The target is a two-component system regulatory protein from Nitratireductor pacificus, or possibly one domain of it.

Target sequence: MVSDHSAQQAACTADLGQVLVVAASPINRIVLSRIAERAYLKASAMEPGEAGRTLAAAAARDRSPGLVIVDMDAALGNAGSLIDLLSALRSASPRRLPLVIGVVSSCETATLPALQFDATVVRPVTPETLQPVIERLIAGARG

Starting binder: QSSFFVEILEILVDYFLFNPSLSKEKKDKLKSEVKKLAKDNGFTEFDFGDGGKEVDFLKGKDGKKISITFNSPEEFSEKFIEKLEQ

This is the structural model for those sequences.
């Protein structure tokens, strides 16, 4: 009976085929989403103020994204609930999912002590600078 | 000039020039942000007209000044690709 459930996958598995893009800039939401789609992920994009509630609802239904891309701009200050939730989900996950990529203006400005990024990418973001990072992290998590 | 940039521009033209729910203030801010994105992609000037029906740009530092008029995002991208291939 226990072997029929695979409860670890059903109860705790984030979906590595899905990405949540969090950015205040509409242009950055579009750019990041299209790059993630080039890596064959299904992207959902939203402003920082909405992202926490959306992630919480997804997690409650065991439908968390496997990857979150966070645009670290000046407006991220209203994303505290997202950061706390990501930290909690990753701490509770044996695989530390969702994966988190931070998009930053410089390596020196990546200061989220409550949340460790799996990778950072420095602006300007292109398929050449972000897509390989996505592919590497997703492949590592699958494997 | 990558096909990714053209794809992004078509989406942005639709979003900010053909979206009636955006205020003029937001449209003007987005025009400035699109100009910065264009500069990162090798277009040193990239200026939309006030009505959103035309754009003027330079391809590179020594490129020709190009003007495109359009009535839809699809028309913009078709004409933009055509000018890049010349």
């Amino acid at each position: 009976m226990v072997s029929d459930h695979s409860a670890q996958q059903a109860a705790c598995t984030a979906d590595l085929g899905q990405v949540l893009v969090v950015a205040a800039s509409p242009i950055n939401r579009i750019v990041l989403s299209r790059i993630a789609e080039r890596a064959y992920l299904k992207a959902s994009a939203m402003e920082p103020g909405e992202a926490g509630r959306t992630l919480a609802a997804a997690a409650a239904r065991d439908r968390s994204p496997g990857l979150v891309i966070v645009d670290m701009d000046a407006a991220l200050g209203n994303a505290g609930s997202l950061i706390d939730l990501l930290s909690a989900l990753r701490s509770a996950s044996p695989r530390r999912l969702p994966l988190v990529i931070g998009v930053v203006s410089s390596c020196e400005t990546a200061t989220l002590p409550a949340l460790q990024f799996d990778a950072t990418v420095v602006r300007p973001v292109t398929p050449e600078t972000l897509q390989p990072v996505i592919e590497r992290l997703i492949a590592g998590a699958r494997g | 000039q990558s096909s990714f940039f053209v794809e992004i521009l078509e989406i942005l033209v639709d979003y900010f020039l053909f979206n009636p729910s955006l205020s003029k203030e937001k449209k003007d801010k987005l025009k400035s942000e699109v100009k910065k994105l264009a500069k990162d992609n090798g277009f040193t000037e990239f200026d939309f007209g006030d009505g959103g029906k035309e754009v003027d740009f330079l391809k590179g530092k020594d490129g020709k000044k190009i003007s495109i008029t359009f009535n839809s995002p699809e028309e913009f991208s078709e004409k933009f690709i055509e000018k890049l291939e010349q």

All structures and binding outcomes here are computed predictions, not laboratory measurements.

## Trial 1

With L12V + E33S + I66V, computed binding goes up sharply, and this variant becomes the current lead. On binder helix 1, Leu12 rests against target Ile27, whereas the smaller Val12 only grazes Ile27 and Ile30. On helix 2, Ser33 keeps the glutamate's contact with target Ile27 and adds a hydrogen bond to its backbone. Position 66, on a strand, stays off the interface. Binder Leu37 now reaches target Ile27, and binder Glu7 adds a salt bridge to target Arg38. Smaller side chains may let the helices settle closer, but no single mutation can take the credit.

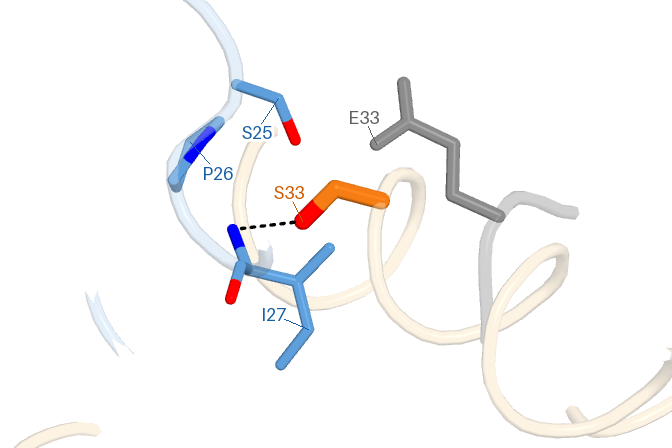
E33S near target Ser25, Pro26 and Ile27, with the old side chain in gray, the new one in orange and target residues in blue. In every panel, a dashed line is a polar contact in that particular model; a bond that most other predictions lack is treated as absent in the text.

## Trial 2

Q1M + I8L + V12L is predicted to bind much worse. The variant cannot be placed reliably on the target. In the current lead, Gln1 is a loop residue outside the interface, while Ile8 lies against target Ile30, Val31 and Arg34. Leucine branches differently at position 8 and adds bulk at 12, and either could spoil the fit.

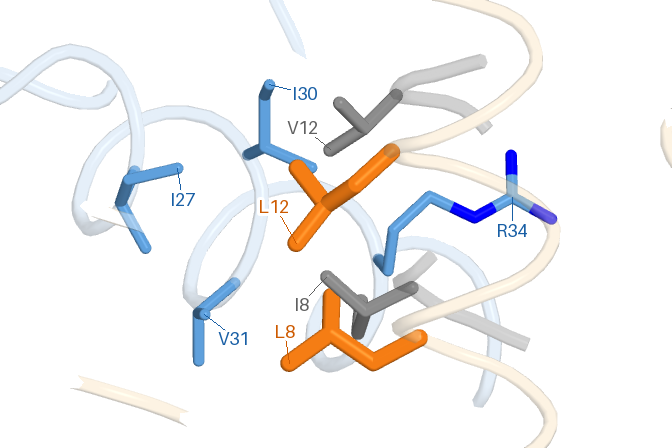
I8L and V12L with target Ile27, Ile30, Val31 and Arg34.

## Trial 3

The predicted effect of F16V + L30F + L37E is strongly negative. Val16 loses the phenylalanine's contact with target Ile30. Phe30 keeps target Pro26 but trades Ile27 for Ile30. Glu37 retains target Ile27 and loses Val31, putting a charge beside a nonpolar patch, which is probably costly. Binder Glu7 also stops lying against target Arg34.

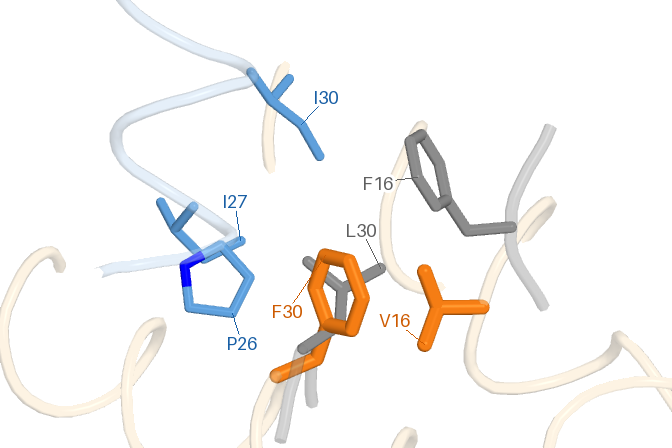
L30F and F16V with target Pro26, Ile27 and Ile30.

## Trial 4

F4L + I8L + F16V sends computed binding far down, leaving no trustworthy model of the complex. In the current lead, Phe4 on helix 1 nestles among target Val31, Arg34, Ile35, Arg38 and Pro127. Leucine may be too small for that site, although the changes at 8 and 16 also alter interface residues.

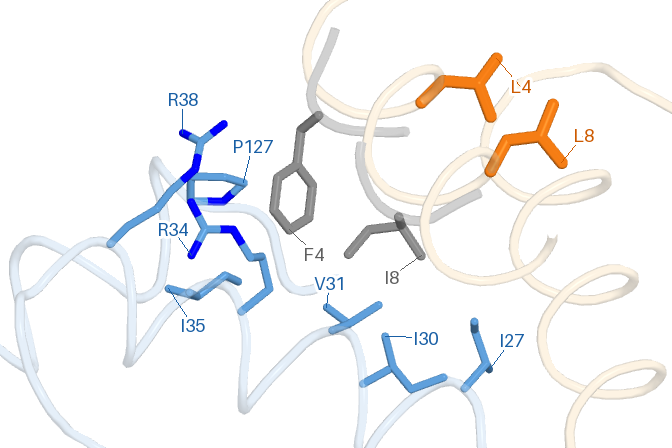
F4L and I8L, laid onto the earlier pose, with target Ile27, Ile30, Val31, Arg34, Ile35, Arg38 and Pro127.

## Trial 5

E25S is predicted to bind far worse. The binder adopts a different pose, yet position 25, on helix 2, makes no lasting target contact as either residue. The contacts do not explain this result.

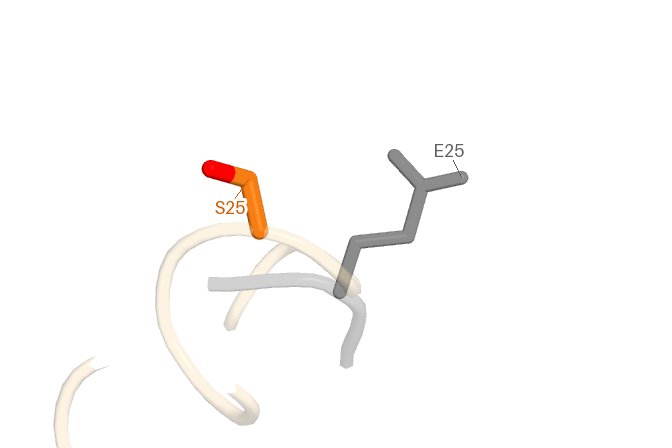
E25S, with the old binder laid onto the new pose and no target residue close enough to draw.

## Trial 6

With V12L alone, computed binding drops steeply. No dependable pose emerges. Since this reverses one mutation from trial 1, valine matters in the current lead despite its light touch on target Ile27 and Ile30. Leucine may crowd the snugger interface, and this mutation could account for trial 2 by itself.

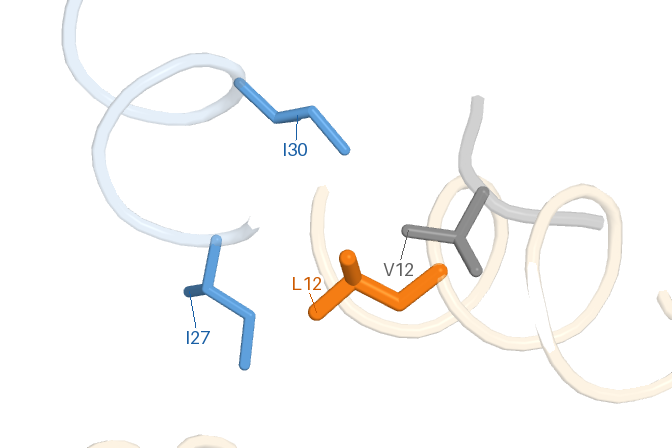
V12L beside target Ile27 and Ile30.

## Trial 7

I8W + L30W + S33W has a large negative predicted effect. The binder's placement becomes uncertain. In the current lead, these positions cover target Pro26, Ile27, Ile30, Val31 and Arg34. Tryptophan offers more nonpolar surface, but such bulky rings probably cannot all fit between closely spaced helices.

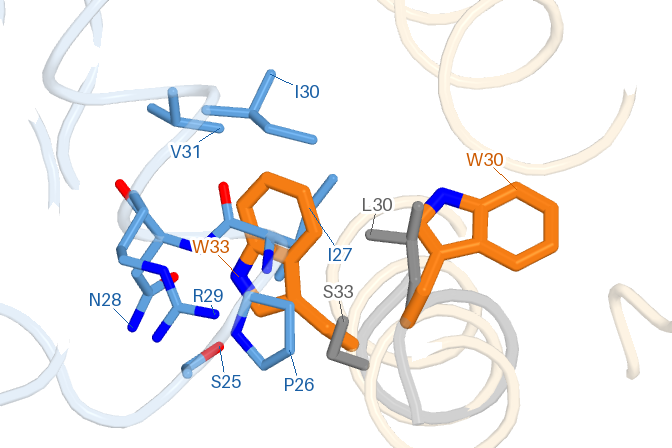
S33W and L30W, laid onto the earlier pose, with target residues Ser25 through Val31, including Ile27.

## Trial 8

E7N makes computed binding fall a long way. The variant has no reliable pose. Glu7, on binder helix 1, lies against target Arg34 and forms salt bridges with Arg34 and Arg38. Asparagine is shorter and neutral, so the loss likely reflects missing charge, reach or both.

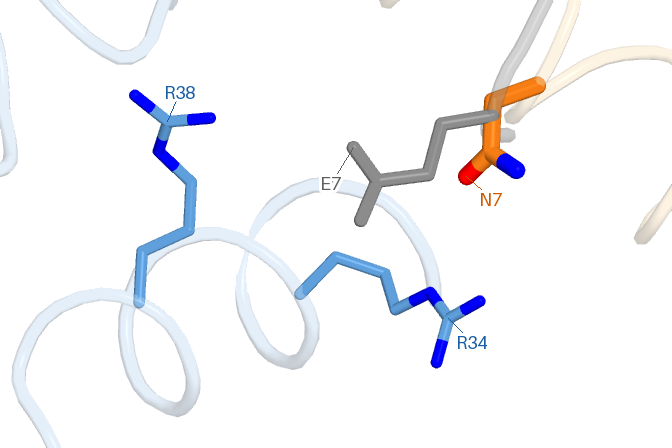
E7N with target Arg34 and Arg38.

## Trial 9

L37Y is predicted to bind better and becomes the current lead. Like the leucine, Tyr37 on helix 2 contacts target Ile27 and Val31, while binder Leu30 lets go of target Ile27. The aromatic ring may cover the same nonpolar patch more fully, though the contacts alone do not establish why it helps.

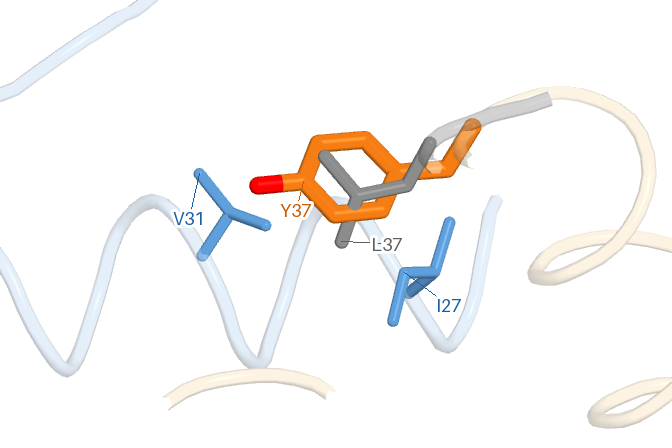
L37Y with target Ile27 and Val31.

## Trial 10

For F4Y + S33D + V34P, the predicted effect is heavily negative. The model cannot settle on a pose. Tyr4 adds a hydroxyl to the ring that sits by target Val31 and Ile35. Asp33 brings a charge to where serine meets target Ile27. Pro34 replaces a valine that also touches Ile27, and proline tends to disrupt helices. Any of these could be responsible.

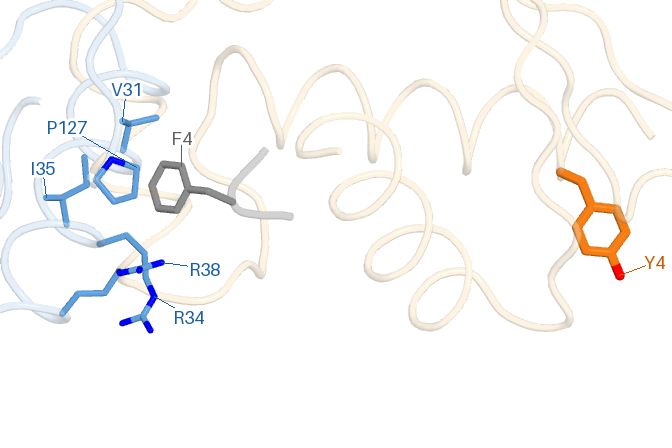
F4Y, laid onto the earlier pose, with target Val31, Arg34, Ile35, Arg38 and Pro127.

## Trial 11

Computed binding goes down markedly with I8L + S21D + A38G. Leu8 keeps target Ile30 and Val31 but exchanges Arg34 for Ile27. Binder Glu7 and Ile11 stop resting on target Arg34 and Ile30, respectively, while binder Phe16 gains Ile30 and Leu30 gains Ile27. Binder positions 21 (loop) and 38 (helix 2) remain outside the interface, though glycine can loosen a helix. Every I8L variant so far fares poorly, but none isolates it.

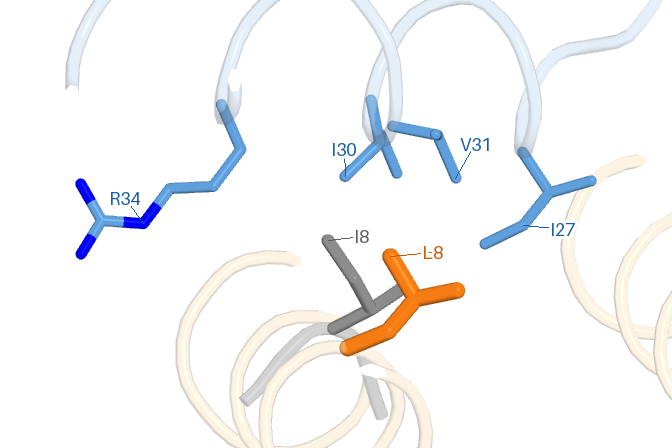
I8L with target Ile27, Ile30, Val31 and Arg34.

## Trial 12

F4D is predicted to bind much worse. No credible pose remains. Aspartate might seem suited to target Arg34 and Arg38, but Phe4 also covers target Val31, Ile35 and Pro127. This single mutation suggests that the site needs a large nonpolar surface more than another negative charge.

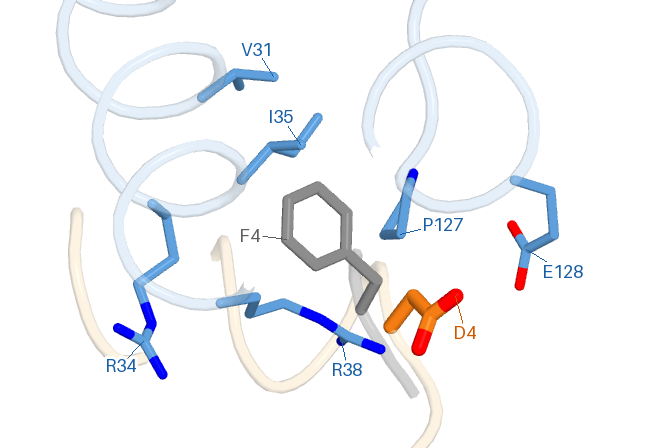
F4D, laid onto the earlier pose, with target Val31, Arg34, Ile35, Arg38, Pro127 and Glu128.

## Trial 13

I8N + S33M + V34I lowers computed binding greatly. The arrangement of the complex is unresolved. Asn8 puts a polar amide where isoleucine meets target Ile30, Val31 and Arg34, while Met33 and Ile34 enlarge the side chains facing target Ile27. Lost nonpolar contact and crowding are both plausible causes.

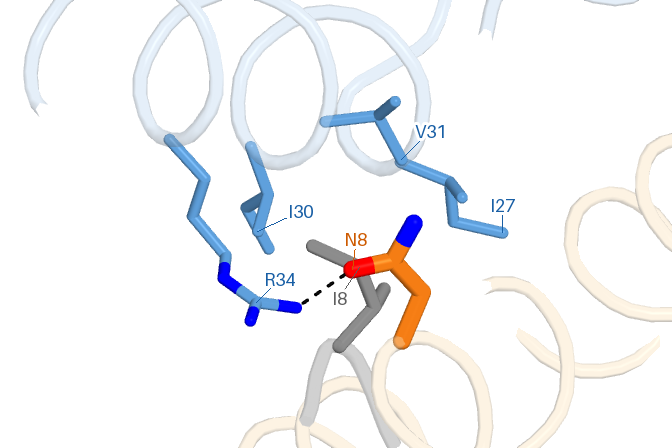
I8N with target Ile27, Ile30, Val31 and Arg34.

## Trial 14

E25S, now on the Tyr37 background, leaves computed binding essentially unchanged, so the current lead stays. Position 25 again makes no lasting target contact, and binder Phe16 picks up target Ile30. The contrast with trial 5 shows that a predicted effect need not transfer between backgrounds.

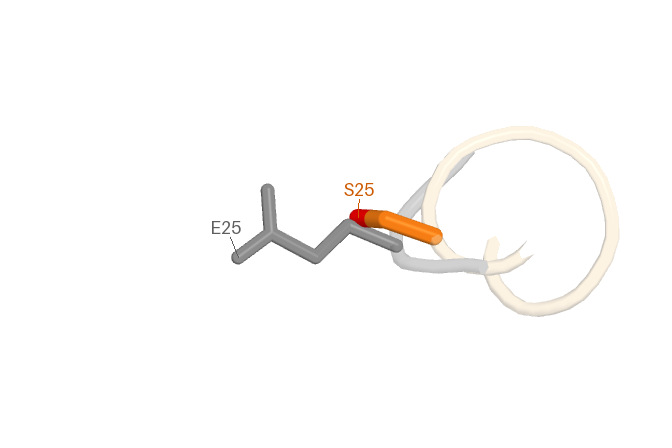
E25S, with no target residue close enough to draw.

## Trial 15

The predicted effect of V34I is neutral, and it is not carried forward. Ile34 touches target Ile27 just as valine does. Binder Phe16 gains target Ile30, and binder Leu30 gains Ile27 and Ile30. Meanwhile binder Ile11 loses target Ile30, and binder Lys29 slips off target Pro26. These shifts may cancel out. The tolerance also points toward positions 8 and 33 as the trouble in trial 13.

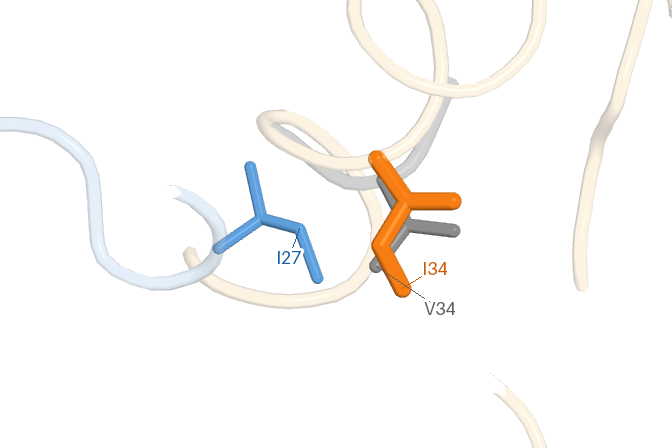
V34I beside target Ile27.

## Trial 16

With L30K, computed binding plunges. The binder no longer docks convincingly. Leu30, on helix 2, lies against the nonpolar ring of target Pro26. A flexible, charged lysine probably serves this spot poorly, and may also unsettle the binder's own fold.

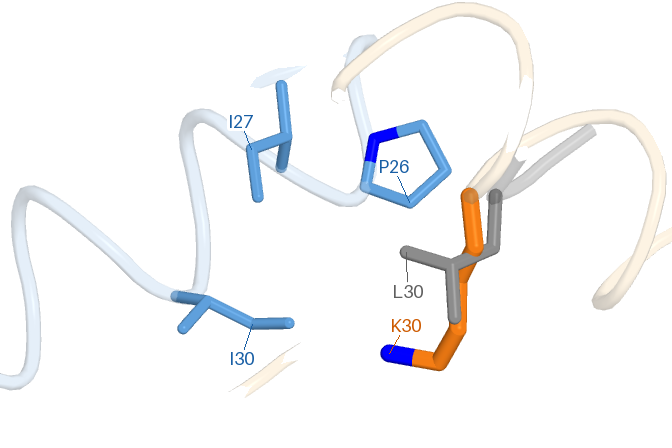
L30K, laid onto the earlier pose, with target Pro26, Ile27 and Ile30.

## Trial 17

S33L is predicted to bind substantially worse. The pose shifts, and Leu33 loses both the serine's side-by-side contact with target Ile27 and its hydrogen bond to that backbone. Binder Glu7, Ile8 and Lys29 also stop resting on target Arg34, Ile30 and Pro26, respectively. Position 33 appears to need a small polar residue, consistent with the tryptophan, aspartate and methionine variants.

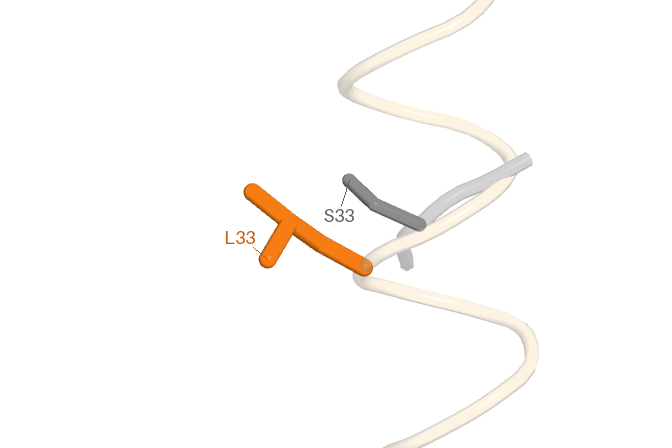
S33L, with the old binder laid onto the new pose and no target residue close enough to draw.

## Trial 18

L30K + Y37A + E85K has a severely negative predicted effect. No reliable complex is modelled. Ala37 removes the ring covering target Ile27 and Val31, while Glu85, on helix 3, is outside the interface in the current lead. Because L30K alone already causes a large loss, this trial says little about the other two.

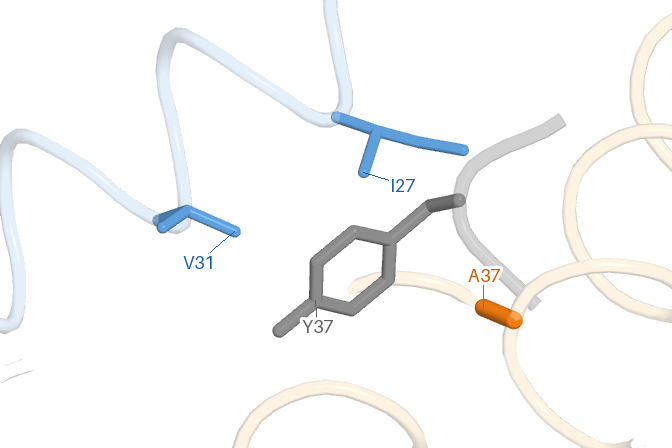
Y37A with target Ile27 and Val31.

## Trial 19

Computed binding goes up with S2L + Y15Q + S23T, making this the current lead. On helix 1, Gln15 gives up the tyrosine's contact with target Ile30. Binder positions 2 (helix 1) and 23 (loop) stay off the interface. The contacts do not explain the gain, and it cannot be assigned to one mutation.

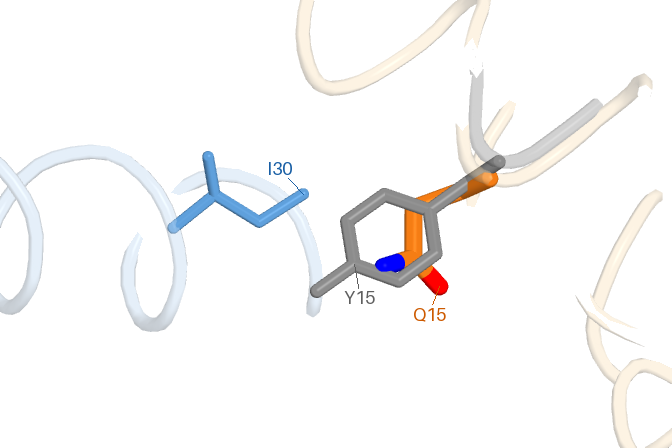
Y15Q near target Ile30.

## The final design

The trial 19 variant is the best overall. It carries S2L + L12V + Y15Q + S23T + E33S + L37Y + I66V, has a confidently modelled interface and is predicted to bind far better than the starting binder.

Final sequence: QLSFFVEILEIVVDQFLFNPSLTKEKKDKLKSSVKKYAKDNGFTEFDFGDGGKEVDFLKGKDGKKVSITFNSPEEFSEKFIEKLEQ

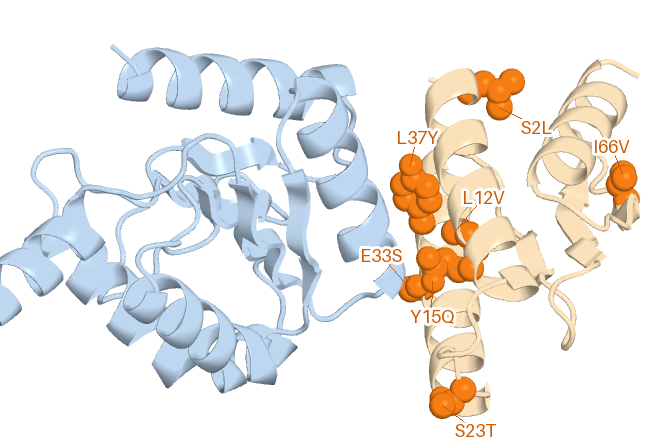
The final complex, with the target in pale blue, the binder in pale orange and side chains that differ from the start as orange spheres.

## What the target wants

The predictions favor two binder helices covering the target's nonpolar patch at Pro26, Ile27, Ile30 and Val31, with charge pairing at its edges.

On helix 1, they favor a large nonpolar ring at position 4, where phenylalanine sits among target Val31, Arg34, Ile35, Arg38 and Pro127, and glutamate at 7 to pair with those arginines. Ile8 and Ile11 supply branched nonpolar contact around target Ile30 and Arg34, though neither is mutated alone. Position 12 does better with valine than with leucine.

On helix 2, they favor nonpolar leucine at 30 against target Pro26. Around target Ile27, they favor a small hydrogen-bonding serine at 33, valine or isoleucine at 34, and tyrosine over leucine at 37. Binder Lys29, never mutated, touches target Pro26, hydrogen-bonds to the backbone of target Ala24 and forms a salt bridge with target Glu47.

The predictions argue against adding charge at binder positions 4 or 30, removing it at 7, and adding bulk at 12 or 33. Around target Ile27, fit appears to matter more than simply adding nonpolar surface.